Student: What chemical problem does this site pose for a binder?

Tutor: The target is a bacterial cyclic-phosphate processing Receiver domain-containing protein. Its mostly helical site mixes exposed hydrophobic side chains with acids and lysines, so a binder must cover greasy patches while accommodating the charges beside them. All structures and binding effects here are computed, not measured.

Student: The target sequence is: MKVYLDDERDTPEGWVRSYWPEEVIELLKSGNVTEISLDHDLGDDDHGTGYDVVLWIEEAVITRGFVPPIMKVHSANSSARMKMELGIQNINSKVGR

The starting minibinder is: QESREERRRRLALLAIRLFRAMDRKADENGDDEDAEDEALELMTWLYEFVSEGGSVDDEEGVSRIRDFLPDPDIAALAQRVIDLGRELAQ

Co-folded model of the target and the binder:
């Protein structure tokens, strides 16, 4: 499945909507997620950001050999997008992508 | 007793804690575009430092941590990342 993390935008056709990082993380744990696309700002910073998903994936890779999905970012906040892309590139380097 | 691979893993895990804390702090200060650019440059350096196991260490990077991370808890965590990476590079 393809997972779209966003609190506002319309979900692309063929994607499953998640509103919060923990929802994406639970889906990732199922082993059925092939691709994610992440926003950063989700409307309540105490509930986390899209960067929390990136950091969870890195931890899962280094602690238990988790195989990450294809990871994309669709945030309009350029600083947040570039930060998350740095984290994604770091993960991809660890897994040989 | 700890292998080099275990130390690299510990460094990466510590860096994850630092990056999460930095992201939460940035949300608190979210209006300053110049501060966001400086934080992004610092994170770029930190990702490289961690991925290279401390081998791209320089005094300018350490000074930036102190100047751009005024929160004492975040600065202390960043210093622990630097210290561990330097230890691993030896």
């Amino acid at each position: 499945m393809k997972v779209y993390l966003d609190d506002e935008r319309d979900t692309p056709e063929g994607w499953v909507r998640s509103y919060w990082p923990e929802e994406v993380i639970e889906l990732l744990k199922s082993g059925n997620v092939t691709e994610i696309s992440l926003d950063h700002d989700l409307g309540d910073d105490d509930h986390g950001t899209g960067y929390d998903v990136v950091l969870w994936i890195e931890e899962a890779v280094i602690t238990r050999g988790f195989v990450p999905p294809i990871m994309k970012v669709h945030s309009a906040n350029s600083s947040a997008r570039m930060k998350m892309e740095l984290g994604i590139q770091n993960i991809n380097s660890k897994v040989g992508r | 007793q700890e292998s080099r691979e275990e130390r690299r893993r510990r460094l990466a895990l510590l860096a994850i804690r630092l990056f999460r804390a930095m992201d939460r702090k940035a949300d608190e200060n979210g209006d300053d575009e110049d501060a966001e650019d400086e934080a992004l440059e610092l994170m770029t350096w930190l990702y490289e430092f961690v991925s290279e196991g401390g081998s791209v260490d320089d005094e300018e990077g350490v000074s930036r941590i102190r100047d751009f991370l005024p929160d004492p808890d975040i600065a202390a965590l960043a210093q622990r990342v630097i210290d561990l990476g330097r230890e691993l590079a030896q």

Is the R24W variant worth synthesizing if my goal is higher predicted affinity?

Tutor: No, it is predicted to bind worse. On the binder's first helix, Arg24 grazes target Asp52, whereas tryptophan finds no lasting contact. Removing a positive charge near that acid may be the cost.

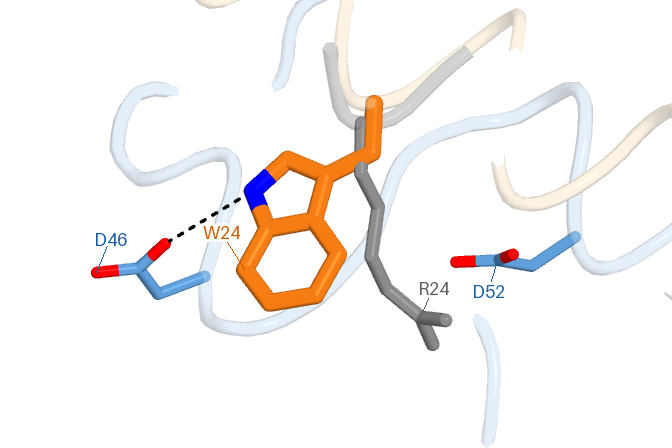
R24W near target Asp46 and Asp52, with the old side chain gray, the new one orange and target residues blue. In every panel, a dashed line is a polar contact in that particular model; only those that persist from model to model count as bonds in the text.

Student: Is R20F expected to improve affinity?

Tutor: No, predicted affinity drops sharply. Binder Arg20 forms a salt bridge with target Asp52 and lies against Leu55. With phenylalanine, no reliable complex emerges. A rigid ring may fit this partly polar spot badly.

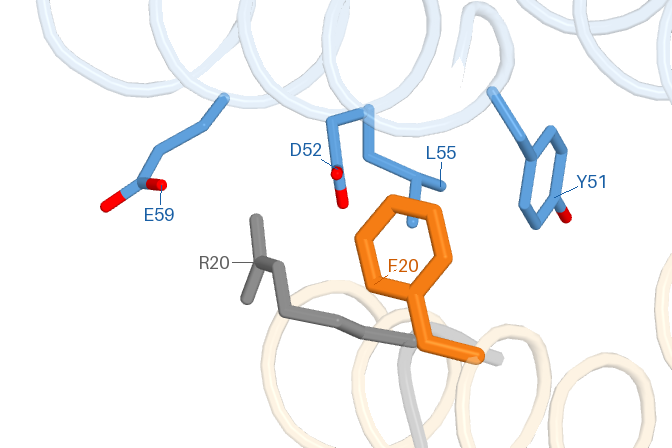
R20F overlaid on the parent pose, with target Tyr51, Asp52, Leu55 and Glu59.

Student: Is D27Y likely to be harmful to binding?

Tutor: No, likely neutral. Binder Asp27 sits near two like charges, target Asp41 and Asp45. Tyrosine rests against both and hydrogen bonds to Asp45, yet this apparently better chemistry brings no predicted gain.

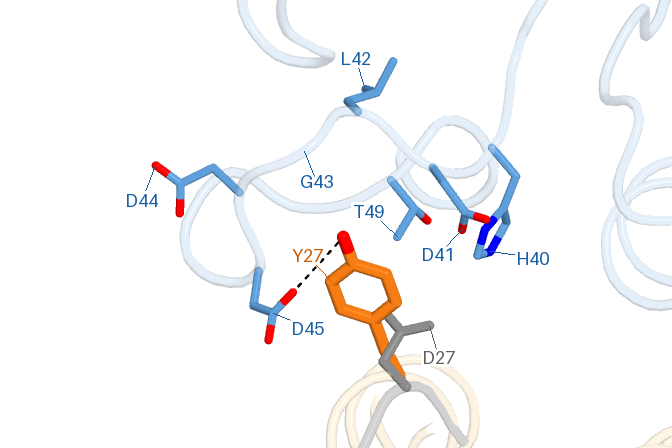
D27Y with target His40, Asp41, Asp45 and Thr49.

Student: What is the net effect of S51N?

Tutor: A predicted gain in binding. On the binder's second helix, Ser51 has no stable partner, while asparagine hydrogen bonds to target Asn90, probably because its amide reaches farther. This candidate becomes the parent sequence.

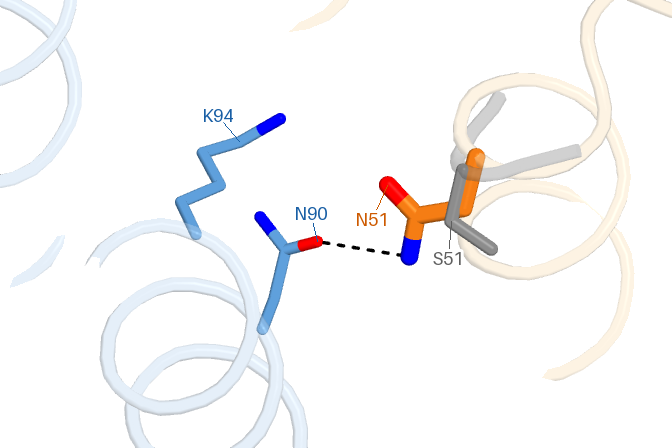
S51N with target Asn90 and Lys94.

Student: Is R20I/D23W/A26H/M43E worth making?

Tutor: No, it is predicted to bind far worse, and no dependable pose is found. Besides Arg20's salt bridge, it removes binder Asp23, which hydrogen bonds to target His40 and Thr49 and pairs with Lys83. Binder Ala26, at the edge of Lys83, grows, and Met43, lying against target Tyr51 and Lys83, becomes charged. Any of these could contribute.

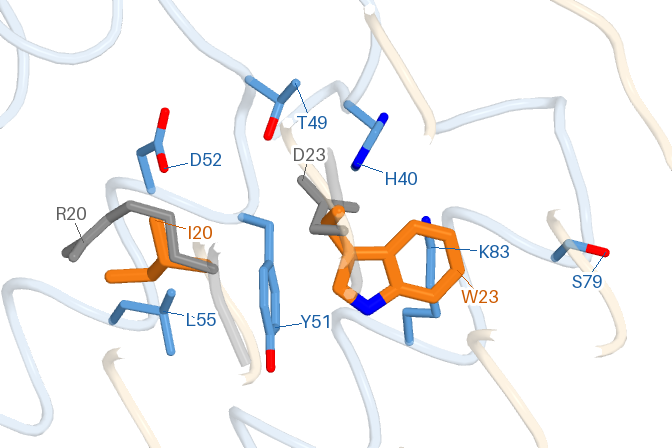
D23W and R20I overlaid on the parent pose, with target His40, Thr49, Asp52 and Lys83.

Student: Can you tell me whether L40I improves predicted affinity?

Tutor: No, computed affinity drops. Either side chain on the binder's second helix contacts target Met82 and Lys83, while binder Tyr47 switches its hydrogen bond from target Tyr51 to Glu58. These contacts don't clearly explain the loss.

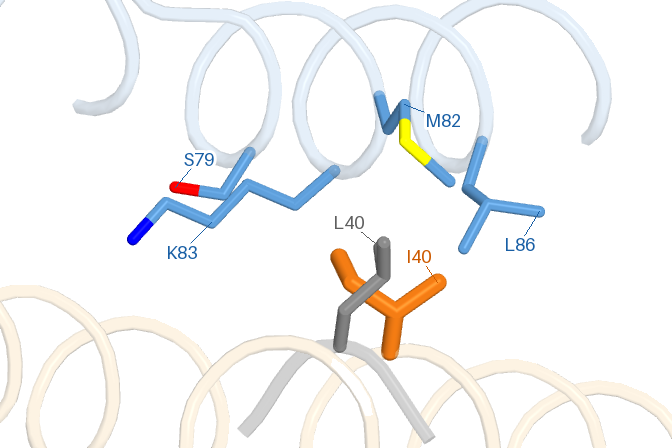
L40I with target Ser79, Met82, Lys83 and Leu86.

Student: Is A12V/D23H/R24Q/Y47L expected to harm binding?

Tutor: Yes, a large loss is predicted, with no trustworthy pose. Binder Ala12 only skims the target, but Asp23 has its polar network, Arg24 pairs with target Asp52 in this parent, and Tyr47 covers target Leu86, Gly87 and Asn90. Losing that ring and its hydroxyl is one plausible cause among several.

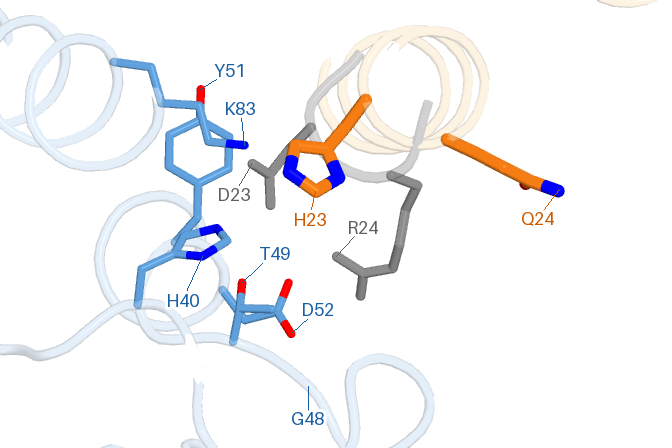
D23H and R24Q with target His40, Thr49, Asp52 and Lys83.

Student: What happens to binding with R9D/D27E/E36M/L40M?

Tutor: A large net loss is predicted. Binder Asp9 and Glu27 gain salt bridges to target Lys94 and Lys83 respectively, and Met40 adds contact with Ser79. However, Met36 gives up Glu36's contact with Ser79, Glu27 still faces acids, and binder Asp23 loses its bond to target His40. New salt bridges do not guarantee a better candidate.

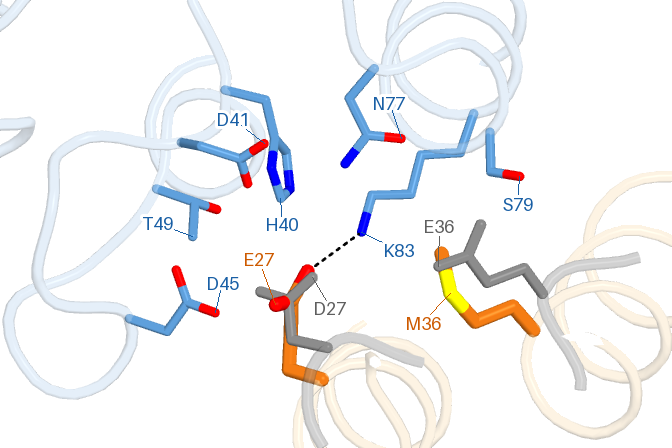
D27E and E36M with target Asp41, Asp45, Ser79 and Lys83.

Student: Is F19L/D23S/L40I/V62M worth synthesizing?

Tutor: Yes, it is predicted to bind more tightly, and it becomes the parent sequence. Binder Leu19 keeps Phe19's contact with target Leu55 but leaves Tyr51. Ser23 replaces the aspartate's network with a hydrogen bond to target Lys83, still touching Tyr51. Binder Ile40 stays on Met82 and Lys83, and Met62, on the third helix, has no persistent target contact.

Elsewhere, binder Tyr47 shifts its hydrogen bond to target Glu58, Arg24 loses its salt bridge, and Asp27 no longer crowds target Asp41. Less acid near that loop may help, but no single mutation earns the credit. L40I alone was unfavorable, so context seems to matter.

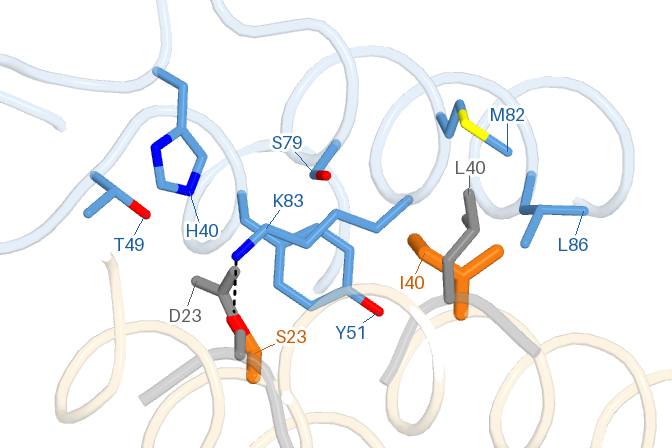
D23S and L40I with target His40, Tyr51, Met82 and Lys83.

Student: Does L13M/I16L/R20N/T44Q raise predicted affinity?

Tutor: No, modelled affinity falls steeply. Binder Leu13 sits on target Glu59, Ile62 and Thr63, whereas methionine merely brushes Glu59 and Thr63. Binder Leu16 and Leu19 leave target Leu55, Asn20 lacks the salt bridge, and Met43 leaves target Tyr51. Binder Gln44 meets Leu86 more fully, apparently too little to offset the thinner packing.

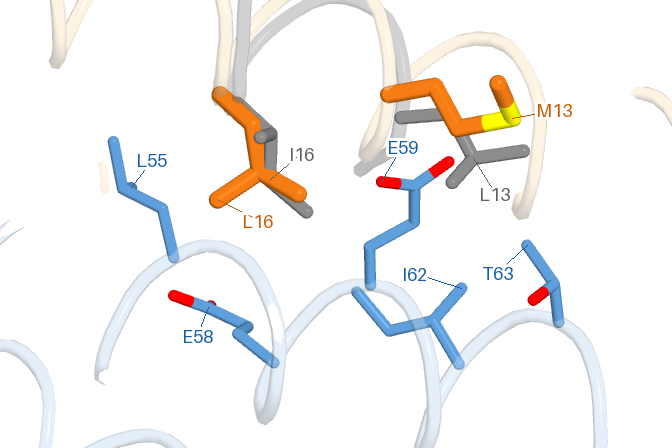
I16L and L13M with target Leu55, Glu58, Glu59, Ile62 and Thr63.

Student: Is A12G likely to hurt?

Tutor: No, it is expected to be neutral. Alanine and glycine at this binder position both just graze target Ile62, so the methyl group probably contributes little.

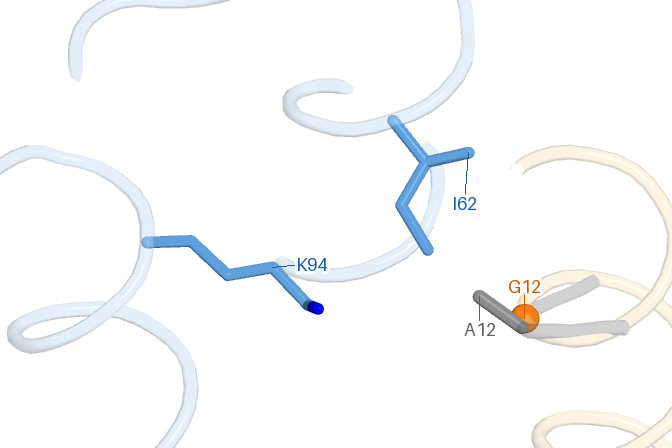
A12G with target Ile62 and Lys94.

Student: What is the net effect of I16S/R20K/E36M/Y47A?

Tutor: A large predicted loss, without a credible complex. Binder Ile16 normally lies across target Leu55, Glu58 and Glu59, and Tyr47 spans Glu58, Leu86, Gly87 and Asn90. Shrinking both presumably strips away much packing. Binder Glu36's hydrogen bond to target Ser79 also goes, and lysine may not reproduce Arg20's geometry.

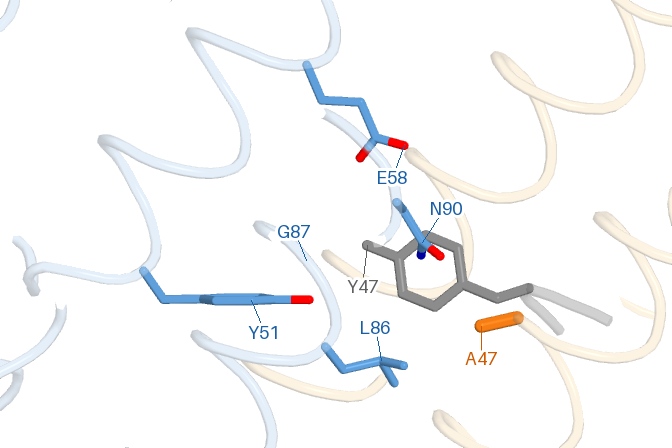
Y47A with target Tyr51, Glu58, Leu86, Gly87 and Asn90.

Student: Would R9M/L13Y/L19S/S23Q be worth making, going by its predicted binding?

Tutor: No, it is expected to bind much worse, and its placement is uncertain. Binder Arg9 and Leu13 normally share target Ile62, Leu19 meets Leu55, and Ser23 bonds to Lys83. Larger residues at 13 and 23 might crowd the interface while Ser19 covers less, but these effects can't be separated.

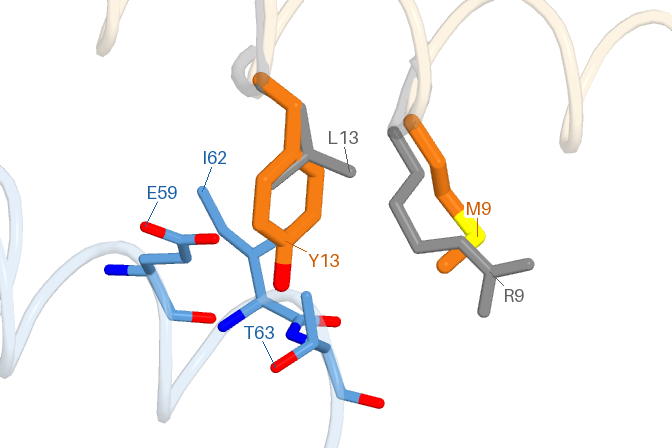
L13Y and R9M overlaid on the parent pose, with target Glu59, Ile62 and Thr63.

Student: Does E52S improve computed affinity?

Tutor: No, predicted affinity is steady. Neither glutamate nor serine at this position on the binder's second helix engages the target consistently.

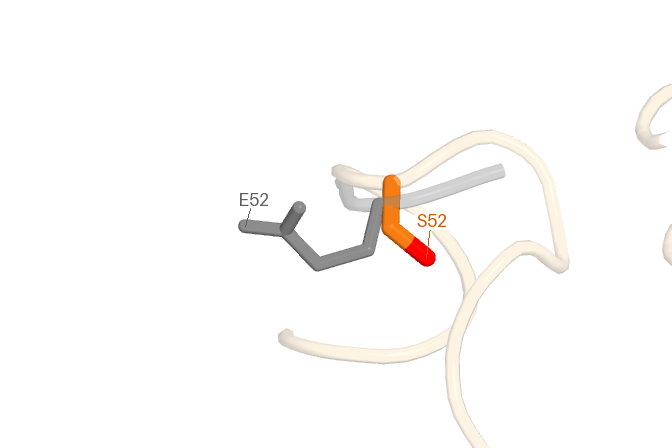
E52S, with no target residue near enough to draw.

Student: Is R9Y/I16V/D27S/E36Y likely to be harmful?

Tutor: Yes, it is predicted to be very harmful, and no convincing pose remains. Valine shortens binder Ile16, and rings replace Arg9 beside target Ile62 and Glu36 beside Ser79. Ser27 removes a repulsion with target Asp45, but also the salt bridge that binder Asp27 makes with Lys83 in this parent. The blame could be shared.

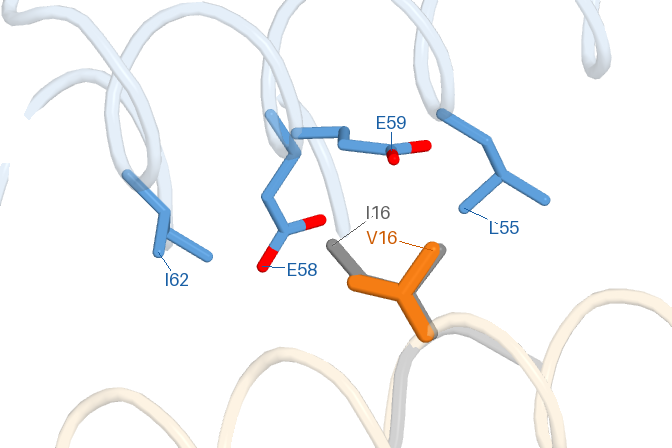
I16V overlaid on the parent pose, with target Leu55, Glu58, Glu59 and Ile62.

Student: How does binding change with I16L/R20N/E36Q/N51R?

Tutor: No net effect is predicted. Binder Leu16 trades target Leu55 for Ile62, and Asn20 keeps Leu55 without the Asp52 salt bridge. Gln36 touches target Ser79 without a hydrogen bond, Arg51 loses Asn90, and binder Leu19 and Met43 each lose a contact. The contacts don't explain this tolerance, but it suggests those polar links are not indispensable. It also shows that I16L/R20N need not cause the steep loss seen alongside L13M/T44Q.

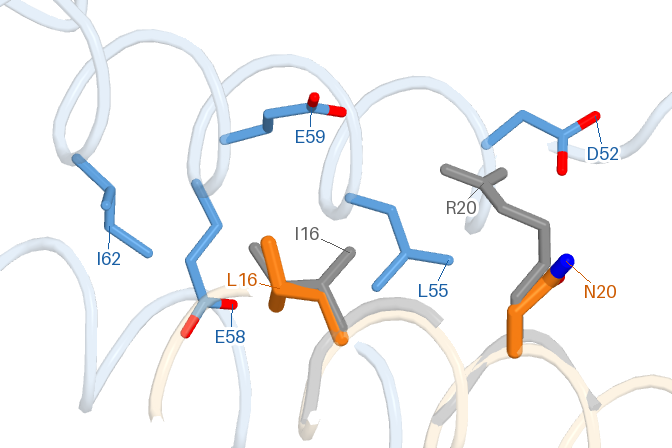
I16L and R20N with target Asp52, Leu55, Glu58, Glu59 and Ile62.

Student: Is L19M worth synthesizing?

Tutor: Probably not, as predicted binding looks unchanged. Binder Leu19 rests on target Leu55, while methionine lightly touches both Leu55 and Tyr51. Either hydrophobic side chain seems adequate.

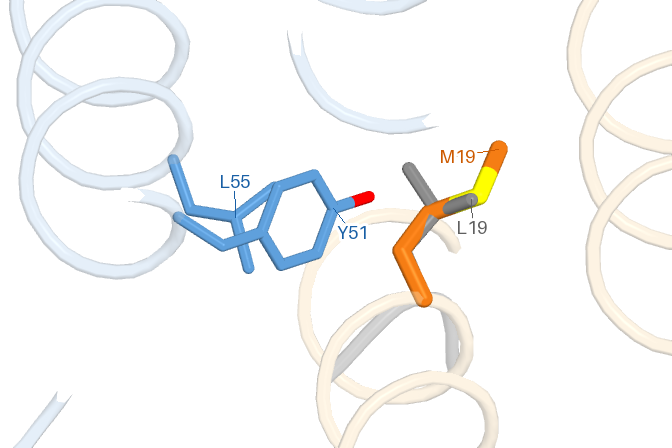
L19M with target Tyr51 and Leu55.

Student: Is R9K/L19Q/S23R/D27E predicted to improve affinity?

Tutor: No, computed affinity drops a long way. Binder Lys9 keeps target Ile62, Gln19 hydrogen bonds to target Tyr51, and Arg23 pairs with Asp52. But binder positions 23 and 27 both lose Lys83, Glu27 approaches target Asp46, and Arg20 leaves Leu55 for Glu59. Binder Glu36 and Tyr47 lose their hydrogen bonds too. The new polar pairs may come at the expense of the overall fit.

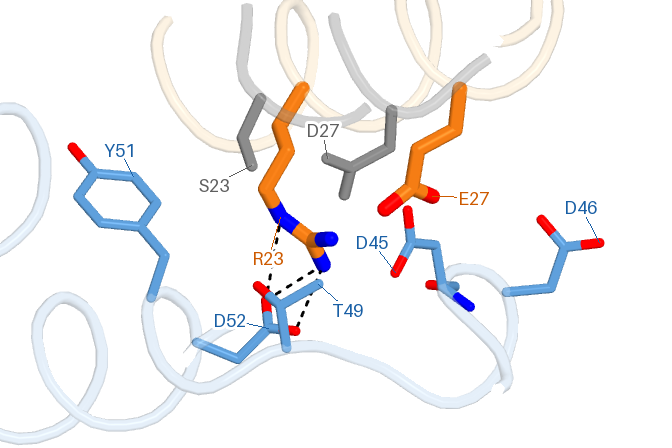
D27E and S23R, with the old binder overlaid on the new pose, beside target Asp45, Asp46, Tyr51 and Asp52.

Student: Is I16E likely to be harmful?

Tutor: Yes, a severe loss is predicted, with no well-defined complex. Binder Ile16 covers target Leu55 and lies against Glu58 and Glu59. Glutamate probably sacrifices that packing while pushing a negative charge between two acids.

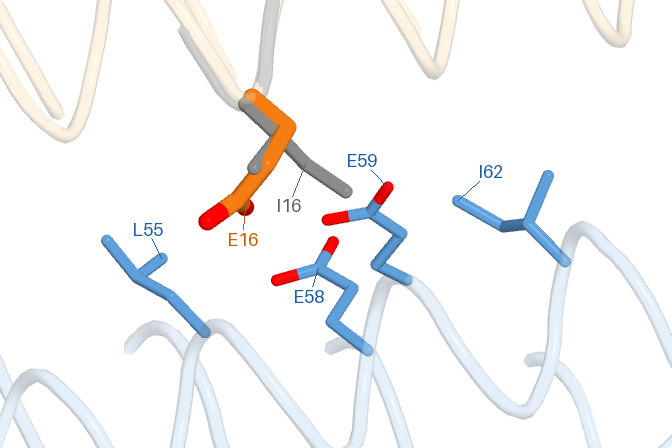
I16E overlaid on the parent pose, with target Leu55, Glu58, Glu59 and Ile62.

Student: Which candidate comes out best overall?

Tutor: The one carrying F19L/D23S/L40I/S51N/V62M. It has a confidently modelled interface and is predicted to bind better than the starting design.

Its sequence is: QESREERRRRLALLAIRLLRAMSRKADENGDDEDAEDEAIELMTWLYEFVNEGGSVDDEEGMSRIRDFLPDPDIAALAQRVIDLGRELAQ

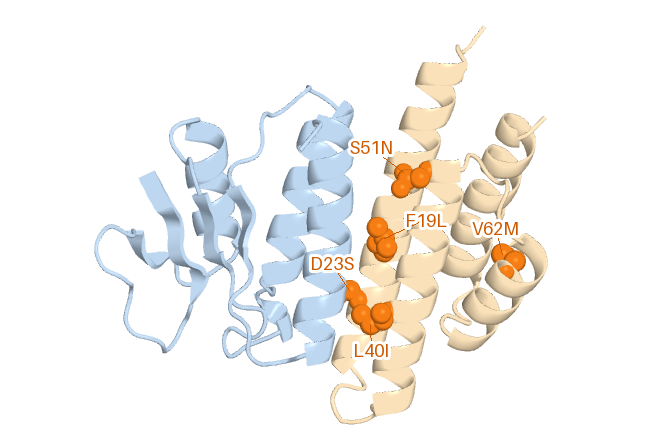
The final complex, with the target pale blue, the binder pale orange and side chains that differ from the start as orange spheres.

Student: So what does this target want from a binder?

Tutor: The predictions favor two helices with well-fitted hydrophobic packing. On the first, binder Leu13 and Arg9 cover target Ile62, and an aliphatic residue at 16 lies against Glu58 and Glu59. Leucine or methionine at 19 suits target Leu55. Arg20 pairs with target Asp52, although asparagine is tolerated in one combination, and the small Ser23 reaches Lys83.

On the second helix, the favored design sets binder Ile40 and Met43 against target Met82, Lys83 and Tyr51, with Tyr47 spanning Glu58 and the Leu86 patch. Binder Glu36 bonds to target Ser79, and Asn51, bonding to target Asn90, gives the only predicted gain isolated to one mutation.

The predictions argue against an acid at binder position 16, phenylalanine at 20 and tryptophan at 24. Replacing Leu13 or Tyr47, or putting a large residue at 23, also looks risky, though that evidence comes only from combined mutations. Extra salt bridges are no assurance of a predicted gain.